# Design review: a nanobody against a Bacillus DNA-packaging protein

An aspartate on a helix of the target, a Bacillus DNA-packaging protein, marks the spot where the starting nanobody's CDR1, CDR3 and framework converge. All structures and outcomes here come from computation, and none has been measured experimentally.

Target sequence: MKISLDEAKQYLRIDGSEDDDILTSFIVAAEEYLKDAGVTNTQAERYKIAVMILVTEWYENRGVSRVSDKASYSLQSLILQLR

Starting nanobody: EVQLLESGGGLVQPGGSLRLSCAASGFTSDYSYSSWVRQAPGKGPEWVSGISKDGDIIYYADSVQGRFTISRDNSKNTLYLQMNSLRAEDTAVYYCARLGAGGGGYGSGNPALYSRGQGTLVTVSS

Folding the sequences together gives this model.
């Protein structure tokens, strides 16, 4: 199940559409990352959570390419659950 | 540095079709996402469609769903946008864009490597 652009914007509390391209690029990159990490269960709600962890980190840290320790732990747990 | 060059724009009547191309050159080895963005006169940029590097994840804006098709040809390093059933509100400068990969904590998606071309004008008018 794809995460929609509107769902991501609600999660991030984004009101306009000026970031739609960069935000969609993060969603696609997150789905590719999870696929490469061995995730196969894309129908679970927890898949959307895993996508949004990555998207949130990249969106909030534009220009600084790192992920917090909390986000990394949560993401690793979700990846294992979704394999 | 990647260089993106759009082509295929022009004047077309409502209901017509155009196919836009975006050729990528320069350092292009790693990217995660390509897209089309348009900017109508006097408006801000509007995202149109995006596609993953493997071609298996595709998204469209609601305003173009069912009328536009994004695709890519890896052998030519080229991104395409097939535009059918064109309407006056599709008039805009169309840009292709690419999100580079690498440099991040998880190794995909790097906002500092976002690139956009110069654009190609599409005019839909009687």
């Amino acid at each position: 199940m794809k995460i929609s652009l509107d769902e991501a914007k609600q999660y991030l509390r984004i009101d306009g559409s000026e970031d739609d391209d960069i935000l969609t690029s993060f969603i696609v990159a997150a789905e590719e990352y999870l696929k490469d990490a061995g995730v196969t269960n894309t129908q679970a709600e927890r898949y959307k959570i895993a996508v949004m962890i990555l998207v949130t980190e990249w969106y909030e840290n534009r220009g600084v390419s790192r992920v917090s320790d909390k986000a990394s732990y949560s993401l690793q747990s979700l990846i294992l659950q979704l394999r | 540095e990647v260089q993106l060059l759009e082509s295929g724009g022009g004047l077309v009547q409502p209901g017509g079709s155009l196919r836009l191309s975006c050729a990528a050159s320069g350092f292009t080895s790693d990217y995660s996402y390509s897209s089309w963005v348009r900017q109508a006169p006097g408006k801000g940029p509007e995202w149109v469609s995006g596609i993953s590097k493997d071609g298996d994840i595709i998204y469209y804006a609601d305003s173009v769903q069912g009328r536009f098709t994004i695709s890519r040809d890896n052998s030519k390093n080229t991104l395409y946008l097939q535009m059918n059933s064109l309407r006056a509100e599709d008039t805009a400068v169309y840009y292709c864009a690419r999100l580079g990969a690498g440099g991040g904590g998880y190794g995909s998606g790097n906002p500092a490597l976002y690139s956009r071309g110069q654009g190609t004008l599409v005019t839909v008018s009687s």

Numbering is sequential along each chain and follows no antibody scheme. The aspartate is target Asp21, which hydrogen-bonds to binder Ser35 and Tyr114 and lies against binder Val37 and Trp47. CDR2 reaches target Lys2, Val28, Glu31, Glu32 and Lys35, among others. Every swap is in the binder, and each candidate is built on and compared with the template, the best design so far.

## Asp54→His

What Asp54→His produces, in the prediction, is much weaker binding. In CDR2, Asp54 forms a salt bridge with target Lys35 while sitting near the like-charged Glu32. With histidine, the binder has no reliable pose. Losing the salt bridge probably costs more than easing the repulsion returns, and the starting design remains the template.

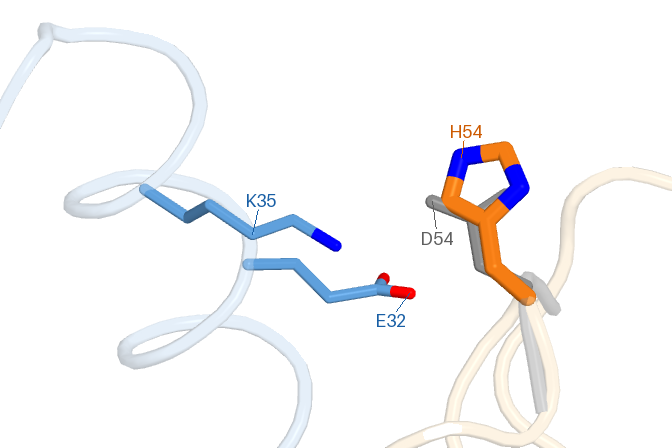
Asp54→His laid onto the template's pose, with the old side chain in gray, the new one in orange, and target Glu32 and Lys35 in blue. Dashes in these pictures mark polar contacts in a single prediction; the text counts only contacts that most of the models share.

## Asn110→Gly

Following Asn110→Gly, the nanobody is predicted to bind more strongly. This CDR3 asparagine has no consistent target contact, and glycine only grazes target Trp58. However, the pose shifts, and binder Asp54 and Asp56 no longer sit close to the negative charge of target Glu32. Glycine's backbone freedom may let the binder settle more comfortably. This candidate becomes the template.

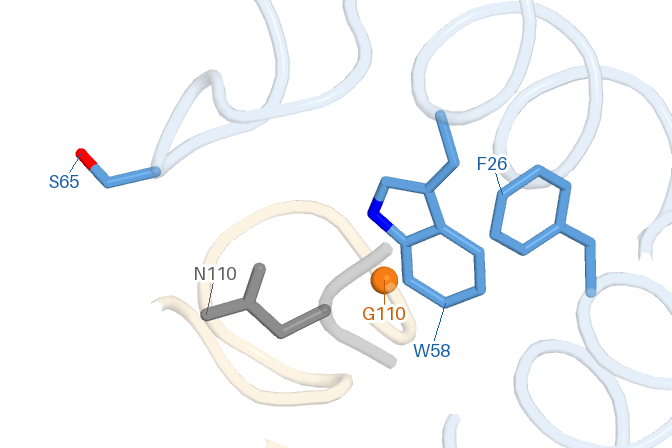
Asn110→Gly with target Phe26, Trp58 and Ser65.

## Tyr33→Gln

The Tyr33→Gln variant is expected to lose much of its affinity. In the template, this CDR1 tyrosine hydrogen-bonds to target Asp21 and rests on Thr24, Ser25 and Val28. Glutamine lies against target Val28 and Ala29 in a shifted pose. Binder Ser35 loses its bond to target Asp21, and binder Trp47 leaves target Leu5 and Asp20. New contacts from binder Leu99 to target Phe26 and binder Tyr114 to target Ile22 apparently cannot compensate, so Tyr33 stays.

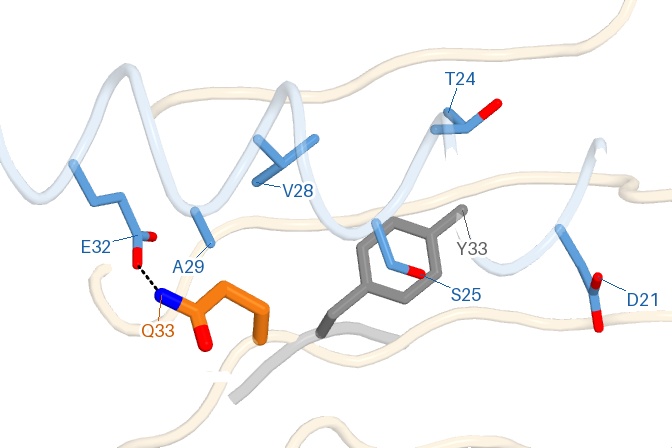
Tyr33→Gln with target Asp21, Thr24, Ser25, Val28 and Ala29.

## Pro111→Val

What Pro111→Val produces is far weaker modelled binding. The CDR3 proline sits against target Phe26, whereas the valine variant cannot be placed with confidence. Since valine is also nonpolar, the missing ingredient may be proline's ring shape or its restraint on the loop. The swap is dropped.

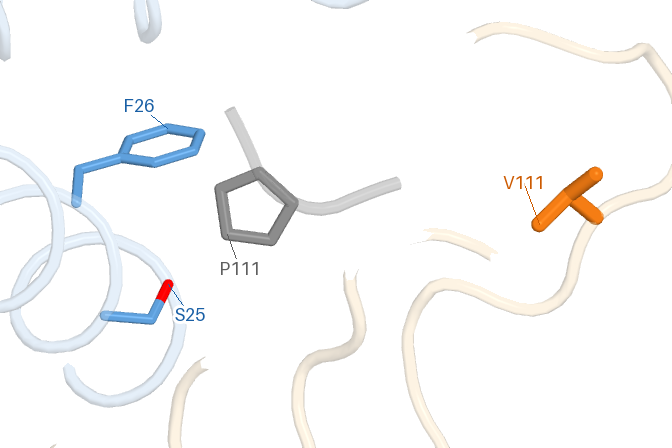
Pro111→Val laid onto the template's pose, with target Ser25 and Phe26.

## Ser35→Asn

Following Ser35→Asn, the nanobody is predicted to bind much more weakly. The short hydroxyl side chain of this CDR1 serine hydrogen-bonds to target Asp21. Asparagine can also donate a hydrogen bond, yet it yields no dependable pose, perhaps because the larger amide does not fit. Serine is kept.

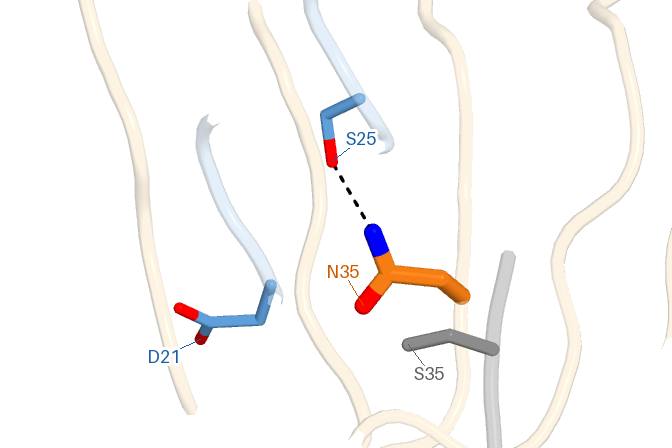
Ser35→Asn with target Asp21 and Ser25.

## Ser35→Lys

The Ser35→Lys variant shows a large loss of computed affinity. Lysine could in principle replace serine's hydrogen bond to target Asp21 with a salt bridge, but no convincing complex emerges. Together with the asparagine result, this suggests that size matters more here than complementary charge. The template is unchanged.

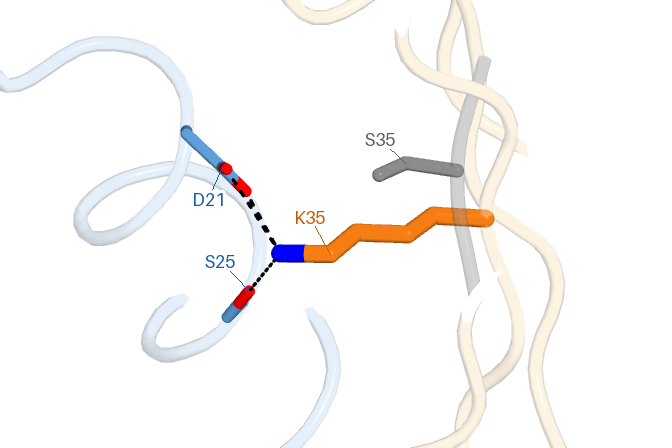
Ser35→Lys with target Asp21 and Ser25.

## Ser108→Asn

What Ser108→Asn produces is essentially unaltered predicted binding. Ser108 in CDR3 shares a backbone-to-backbone hydrogen bond with target Ser65, while asparagine only brushes Ser65 and Arg66. That bond therefore seems to contribute little. With no advantage, the swap is not carried forward.

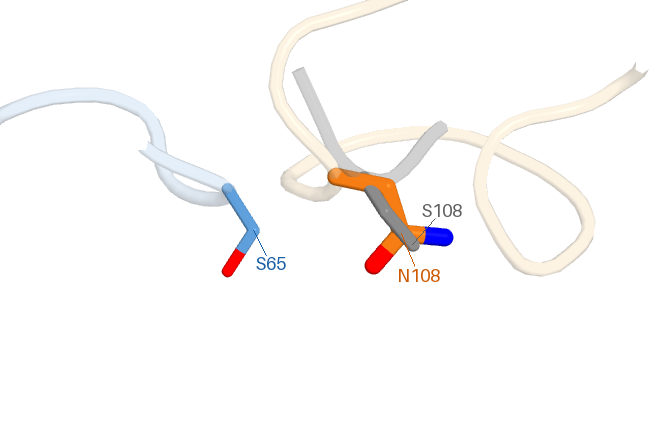
Ser108→Asn with target Ser65.

## Tyr59→Trp

Following Tyr59→Trp, the nanobody is expected to bind far more weakly. Tyr59 in CDR2 nestles against target Lys2, Thr24, Ile27 and Val28, and hydrogen-bonds to Glu31 and the backbone of Ile3. Tryptophan leaves the pose uncertain. Its bulkier ring lacks the hydroxyl and probably cannot reproduce this arrangement, so tyrosine stays.

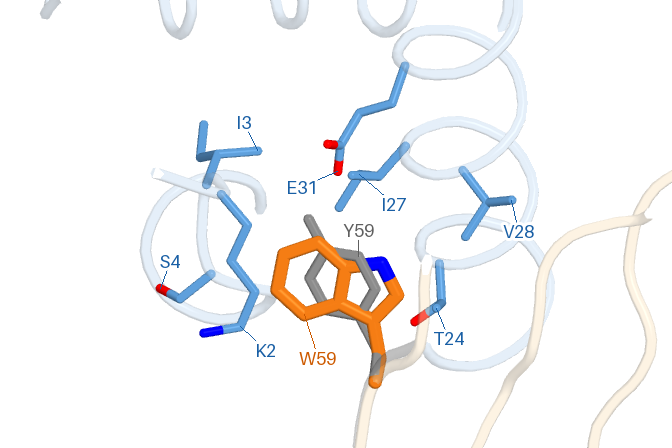
Tyr59→Trp laid onto the template's pose, with target Lys2, Ile3, Thr24, Ile27, Val28 and Glu31.

## Tyr59→Phe

The Tyr59→Phe variant is predicted to lose affinity sharply. Phenylalanine keeps the ring and removes only the hydroxyl, yet the binder has no reliable placement. This points to the hydrogen bonds with target Glu31 and the Ile3 backbone as an important part of the tyrosine's role. The swap is set aside.

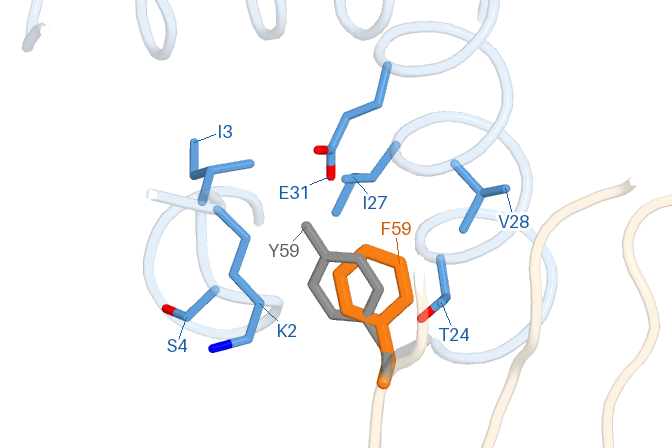
Tyr59→Phe laid onto the template's pose, with target Lys2, Ile3, Thr24, Ile27, Val28 and Glu31.

## Ser32→Asn + Gly109→Gln + Gly110→Trp

What Ser32→Asn + Gly109→Gln + Gly110→Trp produces is about the same modelled binding. In CDR1, Ser32 skims target Glu32, and asparagine adds only faint contact with Val28 and Ala29. In CDR3, Gln109 gives up glycine's light touch on target Trp58, Gly63 and Ser65, while binder Trp110 lies against target Phe26 and Trp58.

Elsewhere, target Glu32 loses its bond to the backbone of binder Lys53 and again sits near binder Asp54. The added aromatic packing may offset these losses, though the swaps cannot be judged separately. None is kept.

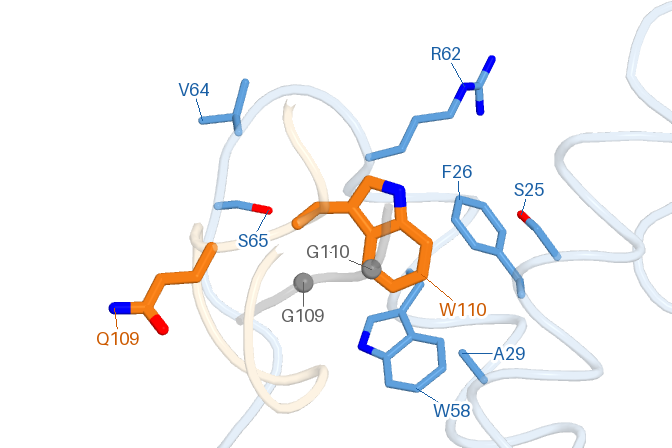
Gly109→Gln + Gly110→Trp with target Ser25, Phe26, Ala29, Trp58 and Ser65.

## Lys53→Gly

Following Lys53→Gly, the nanobody is computed to bind much more weakly. Lys53 in CDR2 hydrogen-bonds to target Glu32 through its backbone, which glycine could also do, so the contacts do not explain why the variant lacks a trustworthy pose. Extra loop flexibility may be costly in this particular template, which keeps its lysine.

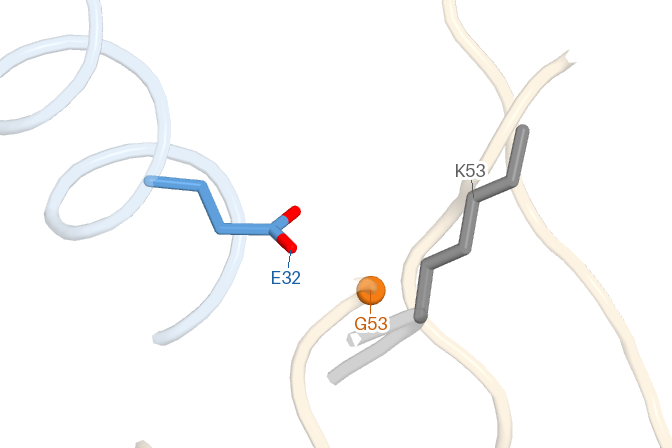
Lys53→Gly with target Glu32.

## Tyr33→Ser

The Tyr33→Ser variant suffers a large drop in predicted affinity, and its pose is unresolved. Serine retains a hydroxyl but is probably too short to reach target Asp21 or to cover Thr24, Ser25 and Val28 as the tyrosine ring does. The template stands.

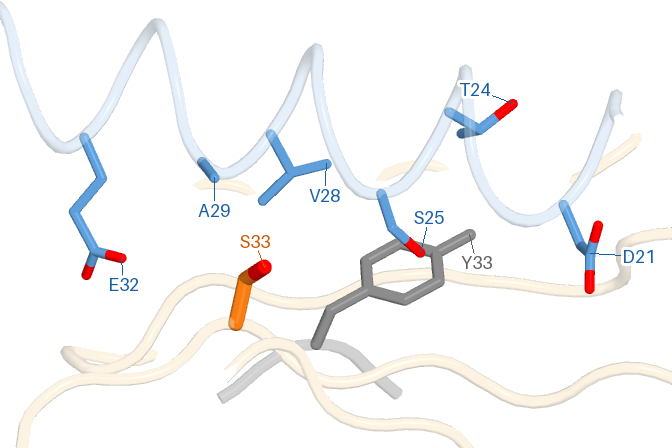
Tyr33→Ser with target Asp21, Thr24, Ser25 and Val28.

## Ile57→Met

What Ile57→Met produces is much weaker computed binding. Ile57 in CDR2 leans on target Val28 and Glu31, and the methionine variant finds no dependable pose. Both residues are hydrophobic, so this patch of helix may prefer a compact, branched side chain to a long, flexible one. Isoleucine is retained.

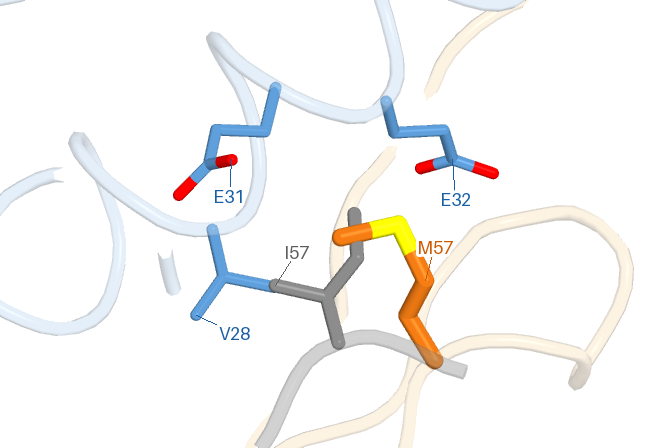
Ile57→Met with target Val28, Glu31 and Glu32.

## Ala97→Gln

Following Ala97→Gln, the nanobody is predicted to bind more weakly. At the base of CDR3, alanine just reaches target Asp21. Glutamine forms a hydrogen bond to it, but binder Leu99 loses its packing against target Ser25. The new bond apparently does not repay the cost of accommodating a longer polar side chain, and alanine stays.

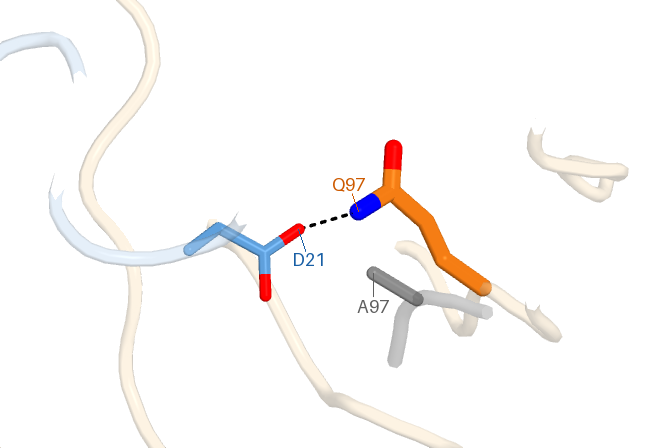
Ala97→Gln with target Asp21.

## Tyr33→Phe

The Tyr33→Phe variant is expected to lose a great deal of affinity. Phenylalanine lacks the hydroxyl that bonds to target Asp21, and the binder cannot be positioned reliably. Read alongside glutamine and serine, this suggests that position 33 needs the ring and the hydroxyl together. The template keeps tyrosine.

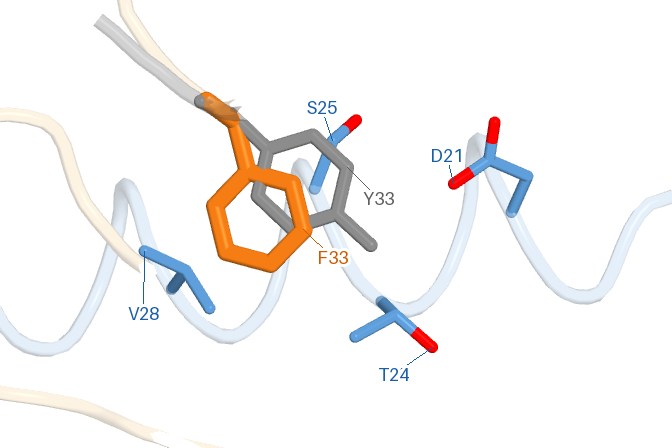
Tyr33→Phe laid onto the template's pose, with target Asp21, Thr24, Ser25 and Val28.

## Lys53→Gly + Leu99→His + Tyr106→Phe

What Lys53→Gly + Leu99→His + Tyr106→Phe produces is tighter predicted binding. In CDR3, Tyr106 rests on target Ala29, whereas Phe106 occupies a different, largely nonpolar patch formed by target Ile53, Leu54, Glu57, Val67, Ala71, Ser72 and Leu75. A ring without a hydroxyl is plausibly easier to bury there. Also in CDR3, Leu99 lies against target Ser25, while His99 hydrogen-bonds to Asp21 and Ser25 and packs against both, as well as Ile22.

Binder Gly53 loses the backbone bond to target Glu32, and binder Ser52 loses its packing there, while binder Asp54 comes close to that like charge. Binder Tyr114 gives up its bond to target Asp21, and binder Pro111 gains contact with target Ser25.

Because Lys53→Gly alone is strongly unfavorable, the gain probably comes from one or both CDR3 swaps, but neither is tested alone. All three enter the new template.

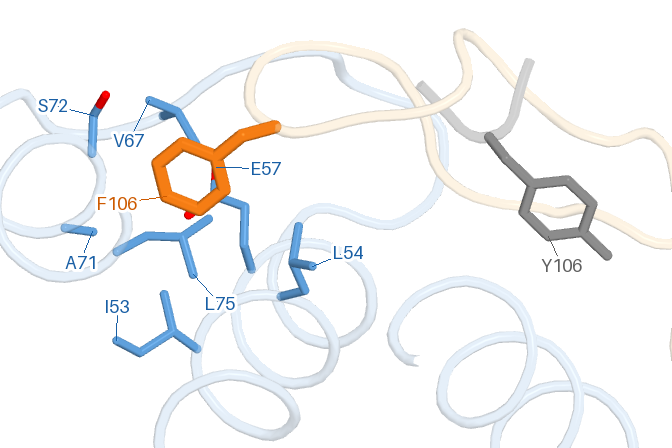
Tyr106→Phe with the old binder laid onto the new pose, showing target Ile53, Leu54, Glu57, Val67, Ala71, Ser72 and Leu75.

## His99→Tyr

Following His99→Tyr, the nanobody is predicted to bind more strongly. Tyrosine keeps the hydrogen bond to target Asp21 and the packing against Asp21, Ile22 and Ser25, but drops the bond to Ser25. The contacts alone do not explain the gain, although the larger ring may fill the space better or its hydroxyl may meet the aspartate at a better angle. The swap is carried forward.

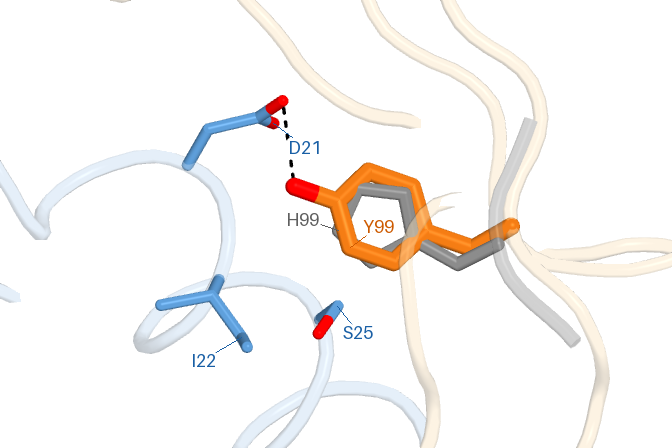
His99→Tyr with target Asp21, Ile22 and Ser25.

## The resulting design

The best design of the series differs from the start by Lys53→Gly + Leu99→Tyr + Tyr106→Phe + Asn110→Gly. Its predicted binding is far stronger than the starting nanobody's, and its interface is modelled with confidence.

Final sequence: EVQLLESGGGLVQPGGSLRLSCAASGFTSDYSYSSWVRQAPGKGPEWVSGISGDGDIIYYADSVQGRFTISRDNSKNTLYLQMNSLRAEDTAVYYCARYGAGGGGFGSGGPALYSRGQGTLVTVSS

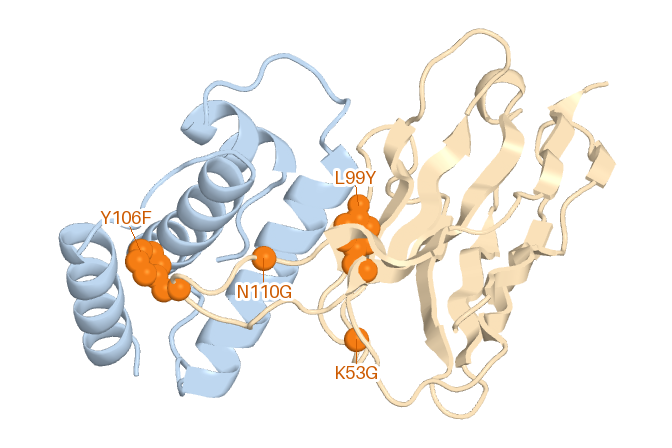
The whole final complex, with the target in pale blue, the binder in pale orange and the side chains that differ from the start as orange spheres.

## What this target wants from a binder

The predictions favor hydroxyl groups around target Asp21, supplied by binder Tyr33, Ser35 and Tyr99, with framework Val37 and Trp47 packed alongside. Fit appears to matter as much as bonding: positions 33 and 99 do best with tyrosine, while 35 and 97 do best with their small serine and alanine.

In CDR2, they favor Tyr59 with its hydroxyl bonded to target Glu31 and the Ile3 backbone, branched Ile57 against target Val28, and acidic Asp54 paired with target Lys35. Binder Asp56 shares that lysine. Like charges remain close between binder Asp54 and target Glu32, and between binder Asp62 and target Asp6, the latter pairing untested.

In CDR3, the favored design has Pro111 against target Ser25, Phe26 and Ala29, glycine in place of asparagine at 110, and a backbone bond from Gly105 to target Trp58. Binder Phe106 fills the nonpolar patch around target Leu54 and Leu75, though its individual contribution is unknown.

The predictions argue against removing the hydroxyl at binder position 33 or 59, enlarging 35, 59 or 97, and assuming that any hydrophobic residue can replace Ile57 or Pro111. Glycine at 53 is supported only alongside the swaps at 99 and 106. A new contact is best judged together with whatever it displaces elsewhere in the interface.